# Substitutions in a nanobody modelled against the helicase BlpT

A leucine projecting from a helix, enclosed by framework and CDR3 side chains of the starting nanobody, was the most distinctive residue of this site on the helicase BlpT. All structures were computed, and each change in binding reflects a prediction model's assessment of the interface, not a measurement.

Target sequence, possibly a single domain: MEVKRKVISMEERDVIQEARTTITLLQTAFSKGFTSSPDALRFEENLDWILRVLSKAKRIDNRLLIELEKFYQTASLLIGLGGLALNEEAFQAWRAYDHWHYEVVKPQLQVYGPTVVL

Starting nanobody: DVQLVESGGGLVQPGGSLRLSCAASGFTLSDAIVGWFRQAPGKEREFIGAIFVLPPFNWYAYSEKGRFTISRDNSKNTLYLQMNSLRPEDTAVYYCAALRHGGASGGRLKYWGQGTLVTVSS

The two are predicted to dock like this:
């Protein structure tokens, strides 16, 4: 797959570890303000899932990109529409991940083009 | 102008089915994150589910327990919620909502429909 060979790494840059670090900071900060609302529980599960995926990943490939995009879209929905409250520390971690996601994941997903789903 | 209009609500007996529609105007559904929410009287608003375009997938709240299906019709710029095996606890105002990127500002723009009432009465 051409996406797997797209150079997103720079010398000495480990983009998978960058994602793990940022999402771990988000998880840690979110846990400090955690409530048991249904949206909060869903978000915590999504965080656990994506961190597990990242812990097993050895390289950026199509499967990892799809999982990262699913995490991003569901998190964006809960934070933006679901009214999920983020304390300041969690919000900063989310912004950092959002920027990372647009830098690393979005450009590689554009290689496939849009898919119409129904 | 951006608008979301829900329709299809009404009175239904337990075990019945309804299909809700959410017609979008002023933007293309595939350009936004769009989902279904509901709010029962005296309760907080609750996420139901969403359909995403890239990658294509559906994501549902635990509470729907496989009774609800989200679909879309691109030619009509419309999102659907098929609800089956309805129960009295499904009584609520149902909303569709969209989250869009704010363009040059970089912010996120939130849009909510007016809601459509579903009453499930035994």
């Amino acid at each position: 797959m051409e996406v797997k060979r797209k150079v997103i790494s720079m010398e000495e840059r480990d983009v998978i570890q960058e994602a793990r670090t940022t999402i771990t900071l988000l998880q840690t900060a979110f846990s400090k303000g955690f409530t048991s609302s249904p949206d909060a529980l869903r978000f915590e599960e999504n965080l656990d899932w994506i961190l597990r995926v990242l812990s097993k990943a050895k390289r950026i490939d199509n499967r990892l990109l799809i999982e990262l995009e699913k995490f991003y879209q569901t998190a964006s929905l809960l934070i933006g529409l679901g009214g999920l409250a983020l304390n300041e520390e969690a919000f900063q971690a989310w912004r950092a991940y959002d920027h990372w996601h647009y830098e690393v994941v979005k450009p590689q997903l554009q290689v496939y083009g849009p898919t119409v789903v129904l | 102008d951006v608008q979301l209009v829900e329709s299809g609500g009404g009175l239904v007996q337990p075990g019945g089915s309804l299909r809700l529609s959410c017609a979008a105007s002023g933007f293309t559904l595939s350009d936004a994150i769009v989902g279904w929410f509901r709010q029962a009287p005296g309760k907080e608003r609750e996420f139901i589910g969403a359909i995403f375009v890239l990658p294509p997938f559906n994501w549902y709240a635990y509470s729907e327990k496989g009774r609800f299906t989200i679909s879309r019709d691109n030619s009509k710029n419309t999102l659907y919620l098929q609800m089956n095996s309805l129960r009295p606890e499904d009584t609520a105002v149902y909303y569709c909502a969209a989250l869009r990127h704010g363009g040059a500002s970089g912010g996120r723009l939130k849009y909510w429909g007016q809601g459509t009432l579903v009453t499930v009465s035994s």

Numbering runs sequentially along each chain and follows no antibody scheme. Target residues are labelled as such; all others belong to the binder. The leucine, target L81, met F37, A97, L99, K110 and W112, while CDR2 lay along the target's I66 to L78 stretch. Each variant was made from, and compared with, the best design so far, termed the incumbent.

## Variant 1

Changing F to L at position 52 was predicted to weaken binding. In CDR2, F52 had rested on target Q73, T74 and L77, whereas L52 reached only target Q73, and the L54 backbone lost its hydrogen bond to that residue. In this loop arrangement, the ring probably covered surface that leucine could not. The starting design remained the incumbent.

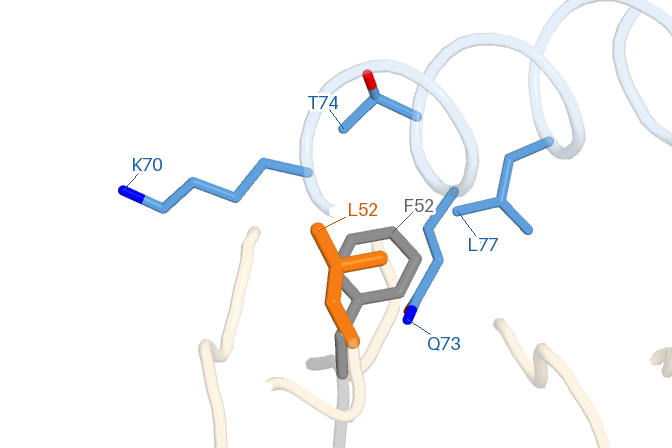
F to L at position 52 near target Q73, T74 and L77, with the old side chain gray, the new one orange and target residues blue. Only one of the repeated predictions is pictured each time, with dashes for its possible hydrogen bonds; a bond that most other predictions lack is treated as absent in the text.

## Variant 2

For predicted binding, P to G at position 55 with K to Y at position 110 was detrimental, and neither was kept. P55 had fitted against target I66, E69 and K70; in a shifted pose, G55 only grazed target P114 and T115. Y110 still met target G80 and L81 but lacked lysine's hydrogen bond to the target G80 backbone. Either a more flexible CDR2 or the missing bond could have been responsible.

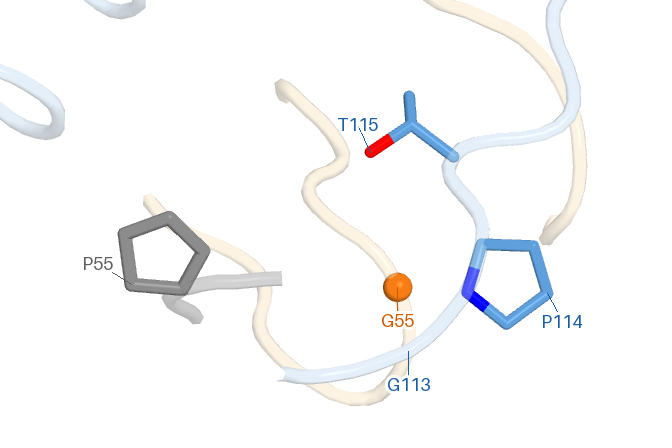
P to G at position 55 near target P114 and T115, with the old binder overlaid on the new pose.

## Variant 3

With L to Q at position 54 and G to P at position 103, predicted binding strength grew. Q54 preserved the backbone hydrogen bond to target Q73 and added packing against target P114, while I33 gained contact with target Q73. Position 103 made no persistent contact in either form, although proline may have stiffened CDR3. The two effects were not separated, and both substitutions entered the incumbent.

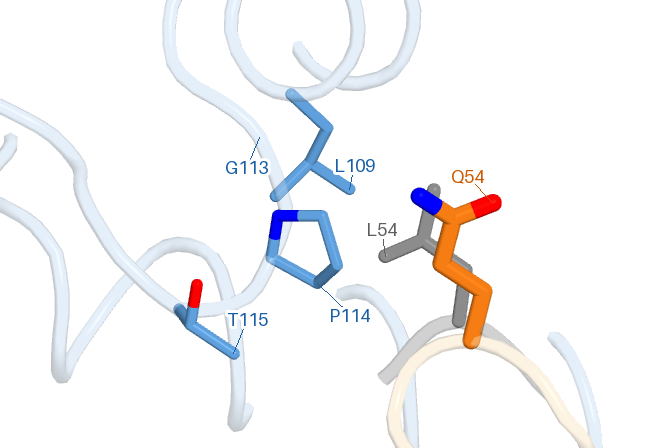
L to Q at position 54 near target L109, P114 and T115.

## Variant 4

Introducing A to W at position 98 produced a decline in predicted binding, and it was discarded. Both residues merely brushed target L81. The G102 backbone even gained hydrogen bonds to target Y72 and Y102, so the contacts did not explain the decline.

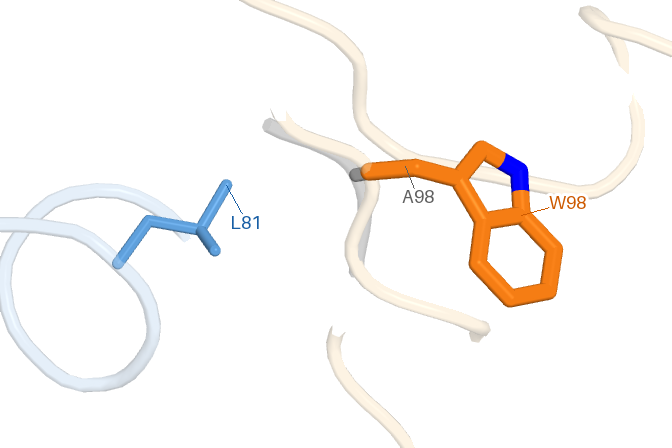
A to W at position 98 near target L81.

## Variant 5

Computed affinity with F to E at position 57 and K to R at position 110 fell far below that of the incumbent, which was retained. F57 had lain against target K70 and T74, but E57 found no lasting partner, and neighbouring CDR2 contacts disappeared as the pose moved. R110 kept the hydrogen bond to the target G80 backbone. Loss of the ring seemed the likelier cause, though this pair did not isolate it.

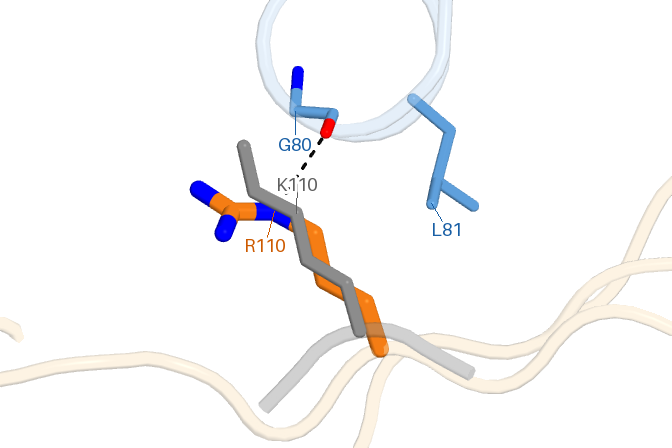
K to R at position 110 near target G80 and L81.

## Variant 6

When V to I at position 34, F to Y at position 52 and R to P at position 108 were made together, predicted binding went down sharply. R108 had formed a hydrogen bond to target Y72 and a salt bridge with target D98, neither of which proline could supply. In an altered pose, Y52 hydrogen-bonded to target T74 but left target L77, and I34 lost valine's marginal contact with that leucine. None was carried forward.

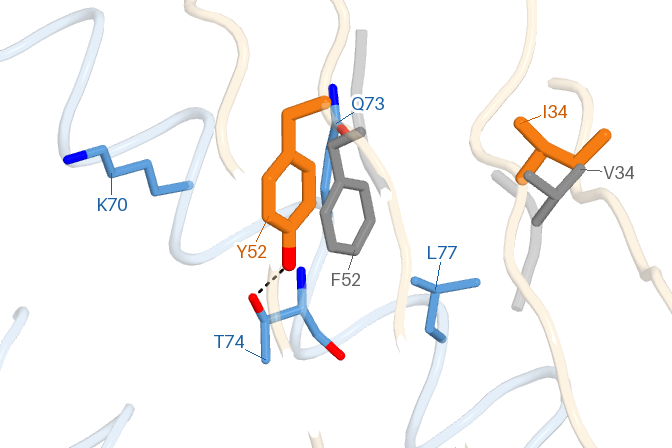
F to Y at position 52 and V to I at position 34 near target Q73, T74 and L77.

## Variant 7

Changing A to I at position 97 was expected to make binding much weaker, and alanine stayed. A97 had sat directly against target L81, and with isoleucine the complex could not be modelled reliably. The branched side chain was probably too large for the space around this leucine.

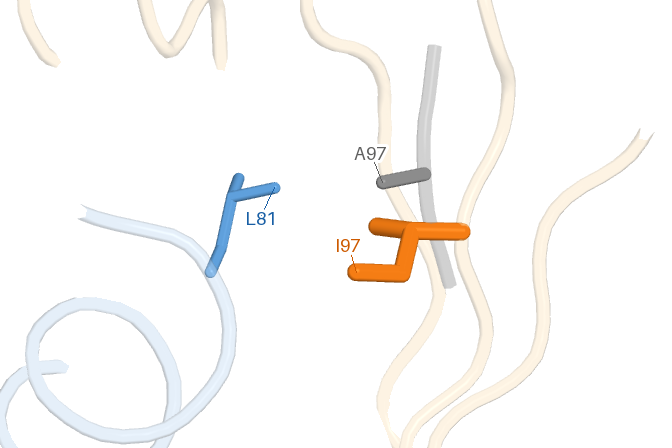
A to I at position 97 near target L81.

## Variant 8

For predicted binding, the combination of F to M at position 52, F to Y at position 57 and K to R at position 110 was roughly neutral. M52 moved from target Q73, T74 and L77 to target E69 and K70. Y57 kept target K70 and reached target I66 and V117, while R110 preserved the bond to the target G80 backbone. New packing may have offset losses at P55 and W59. The incumbent was unchanged.

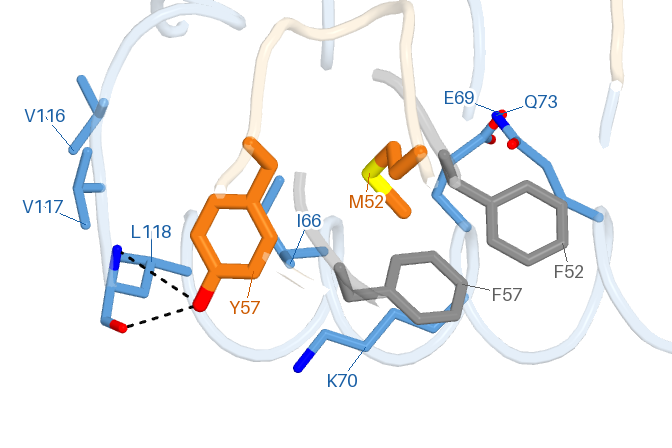
F to Y at position 57 and F to M at position 52 near target I66, E69, K70 and V117, with the old binder overlaid on the new pose.

## Variant 9

With I to W at position 33 and A to R at position 50, predicted binding strength shrank greatly, and both were dropped. I33 had contacted target Q73 and L77, with A50 just within reach of the latter. No dependable pose emerged. Crowding around target L77 or burial of a charge was plausible, but could not be confirmed.

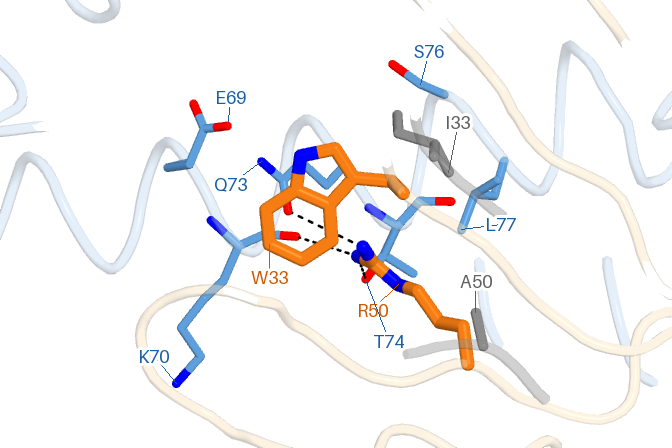
I to W at position 33 and A to R at position 50 near target Q73, T74 and L77.

## Variant 10

Introducing F to H at position 52, F to Y at position 57 and R to W at position 108 lowered predicted binding. The binder shifted, with H52 meeting target K70 in place of target Q73, T74 and L77, and Y57 lying on target I66 and K70. W108 leaned against target Y72 without arginine's hydrogen bond or salt bridge. The new packing apparently fell short of replacing the old interactions, and the incumbent stood.

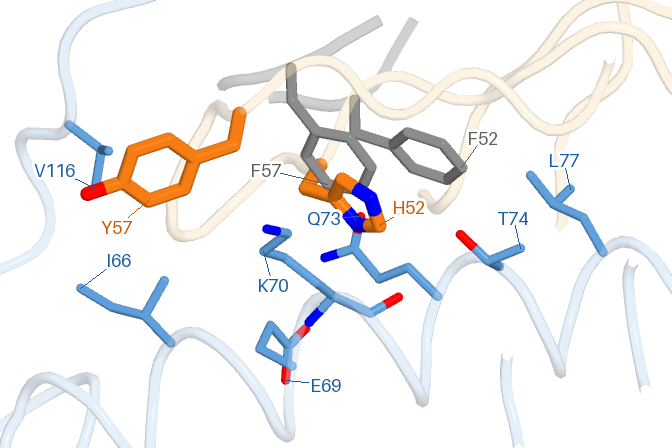
F to H at position 52 and F to Y at position 57 near target I66, K70 and Q73.

## Variant 11

Computed affinity with H to R at position 101 improved on the incumbent. The histidine had only skimmed target Y72 and Y102, whereas R101 packed against target Y102; W59 also gained contact with target N46. Arginine's length and flat guanidinium group probably suited the tyrosine ring. This variant became the incumbent.

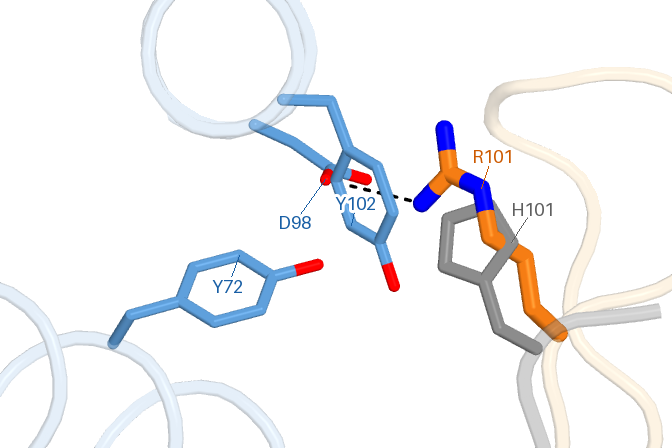
H to R at position 101 near target Y72, D98 and Y102.

## Variant 12

When F to S at position 57 was made, predicted binding went down steeply, and phenylalanine was kept. Packing against target K70 and T74 vanished, the pose changed, and Q54 lost its hold on target Q73 and P114. This single substitution suggested that the ring both covered the aliphatic stem of target K70 and steadied the rest of CDR2.

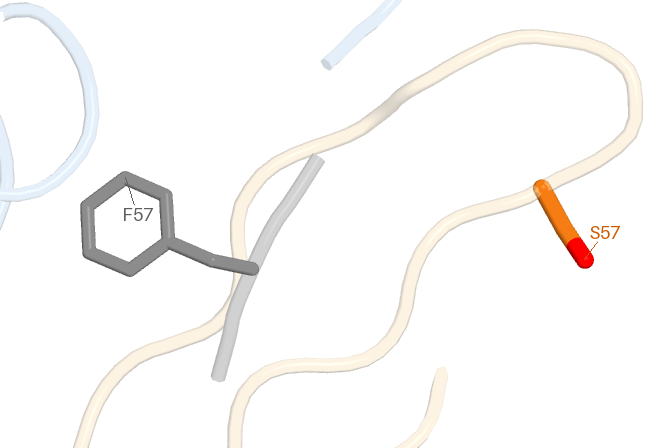
F to S at position 57, with the old binder overlaid on the new pose and no target residue near enough to draw.

## Variant 13

Combining Q to L at position 54, F to Q at position 57 and R to W at position 108 was predicted to make binding far weaker. In a displaced pose, L54 met target L109 and V117 but lacked the backbone bond to target Q73. Q57 replaced ring packing with a hydrogen bond to target K70, and W108 traded polar contacts for packing against target Y72 and S76. The result fitted a need for a ring at 57 without isolating it. None was adopted.

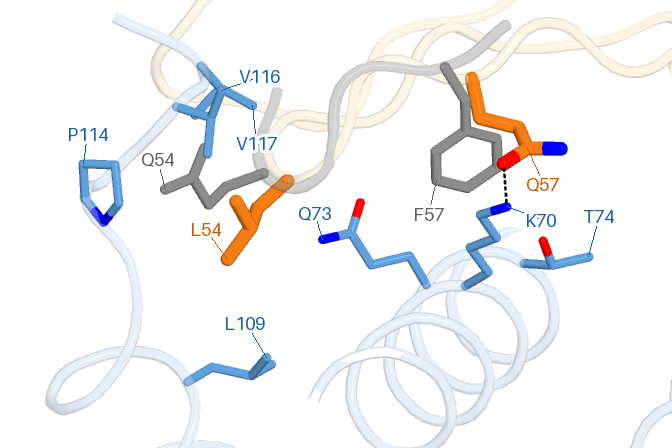
Q to L at position 54 and F to Q at position 57 near target K70, Q73, L109 and V117.

## Variant 14

For predicted binding, F to E at position 57 was strongly detrimental, and it was rejected. E57 made no stable contact where the ring had met target K70 and T74, despite carrying a charge opposite to the lysine's. The pose moved and Q54 again lost its contacts. Glutamate alone could therefore have explained variant 5, and this patch seemed to favor packing over charge pairing.

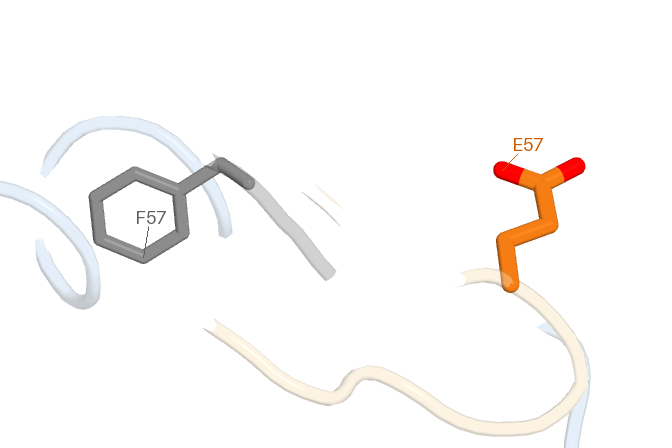
F to E at position 57, with the old binder overlaid on the new pose and no target residue within drawing range.

## Variant 15

With R to Y at position 101, R to S at position 108 and K to N at position 110, predicted binding strength shrank markedly. In a changed pose, Y101 left target Y102 for target Y72 and K106, and S108 lost arginine's links to target Y72 and D98. N110 still bonded to the target G80 backbone. Stripping positive charge from CDR3 near target D98 may have contributed. The incumbent was retained.

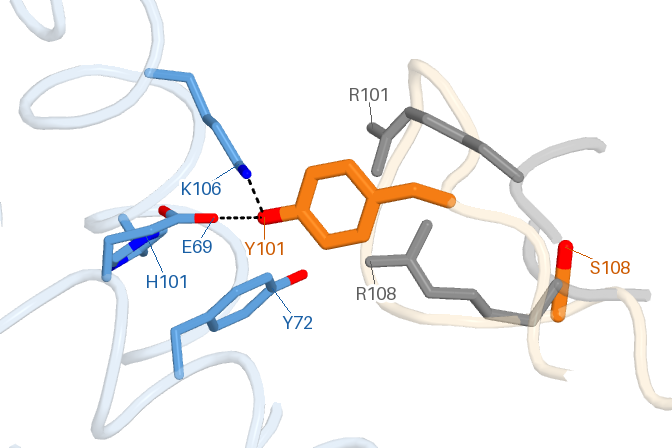
R to Y at position 101 and R to S at position 108 near target E69, Y72 and K106, with the old binder overlaid on the new pose.

## Variant 16

Introducing F to S at position 52 brought a decline in predicted binding, and it was not kept. S52 hydrogen-bonded to target Q73 but gave up the ring's packing against target Q73, T74 and L77. Although A50 and F57 gained contacts, the lost surface apparently went undercompensated in this background, as with leucine.

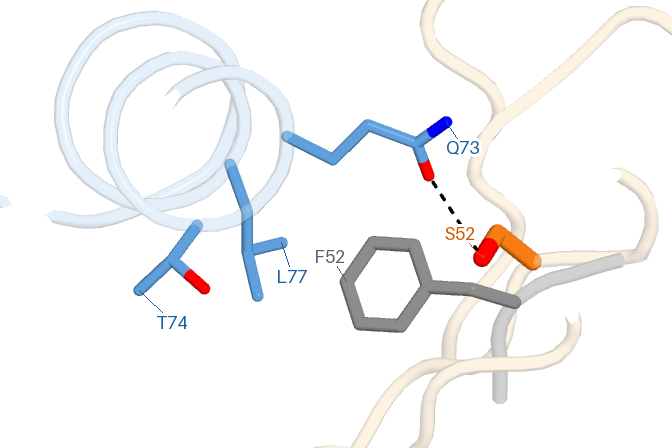
F to S at position 52 near target Q73, T74 and L77.

## Variant 17

Computed affinity with I to T at position 33, F to M at position 57 and K to T at position 110 lay far below that of the incumbent, which stayed. The original residues had engaged target Q73 and L77, target K70 and T74, and target G80 and L81, respectively. The variant could not be placed with confidence, leaving no new contacts to interpret.

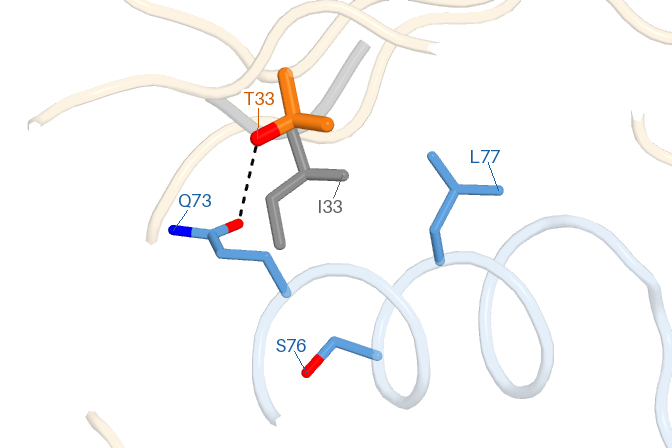
I to T at position 33 near target Q73, S76 and L77.

## Variant 18

When F to G at position 52, Q to L at position 54 and R to F at position 108 were made together, predicted binding went up. F108 exchanged arginine's polar contacts for a largely nonpolar patch formed by target S76, I79, G80 and W94. G52 and L54 scarcely reached the target, but in the shifted pose V53 packed against target Q73 and bonded to it through the backbone, while A50 settled on target L77.

Since leucine and serine at 52 had each been unfavorable, glycine may have allowed a different CDR2 fit, or the other substitutions may have outweighed its cost. All three passed into the incumbent.

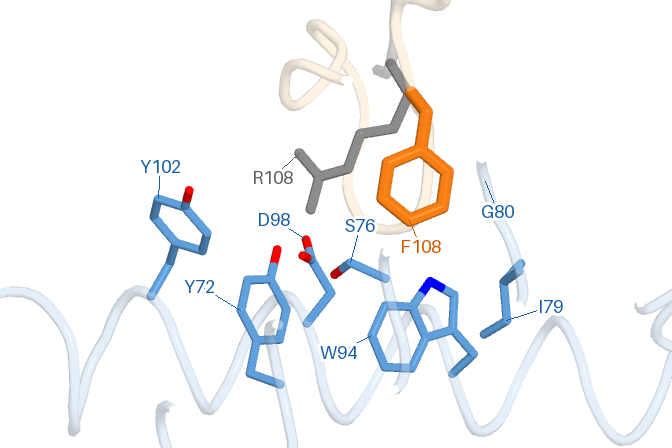
R to F at position 108 near target S76, I79, G80 and W94.

## Variant 19

Adding A to L at position 50 and R to Y at position 101 was expected to make binding much weaker, and neither was retained. L50 kept target L77 and reached target T74 as the pose shifted. R101 had by now combined packing against target Y102 with a salt bridge to target D98; Y101 instead hydrogen-bonded to target E69 and rested on target Y72. Added bulk, the lost charge pair, or both could have accounted for the drop.

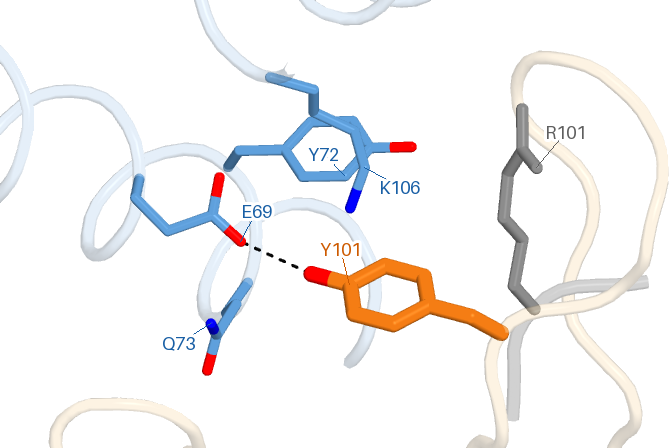
R to Y at position 101 near target E69 and Y72, with the old binder overlaid on the new pose.

## The resulting design

Variant 18 was the best overall, with predicted binding far better than at the start. It carried F to G at position 52, H to R at position 101, G to P at position 103 and R to F at position 108, position 54 having returned to leucine. Its interface was modelled with confidence.

Final sequence: DVQLVESGGGLVQPGGSLRLSCAASGFTLSDAIVGWFRQAPGKEREFIGAIGVLPPFNWYAYSEKGRFTISRDNSKNTLYLQMNSLRPEDTAVYYCAALRRGPASGGFLKYWGQGTLVTVSS

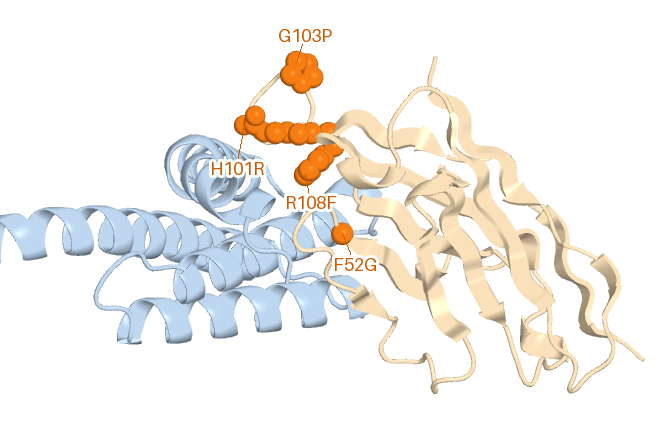
The whole final complex, with the target pale blue, the binder pale orange and side chains differing from the start as orange spheres.

## What the predictions favored

The predictions favored close nonpolar cover of target L77 and L81, supplied by I33, F37, F47, W59, L99 and W112, with small residues at 50 and 97. Isoleucine at 97 was highly unfavorable alone, while larger residues at 50 fared badly in combinations. Hydrogen bonds bordered this core, linking the V53 and P55 backbones to target Q73, Y60 and Y62 to target R42 and E45, and K110 to the target G80 backbone.

In CDR2, the clearest preference was for an aromatic ring at 57 against target K70, with tyrosine tolerated in one combination. The ring at 52 was dispensable only alongside other substitutions. In CDR3, the predictions favored arginine at 101 beside target Y102 and D98 and, as part of a combined change, phenylalanine at 108 against target I79 and W94. They argued against small or polar residues at 57, replacing F52 alone with leucine or serine, and added bulk at 97 or 98.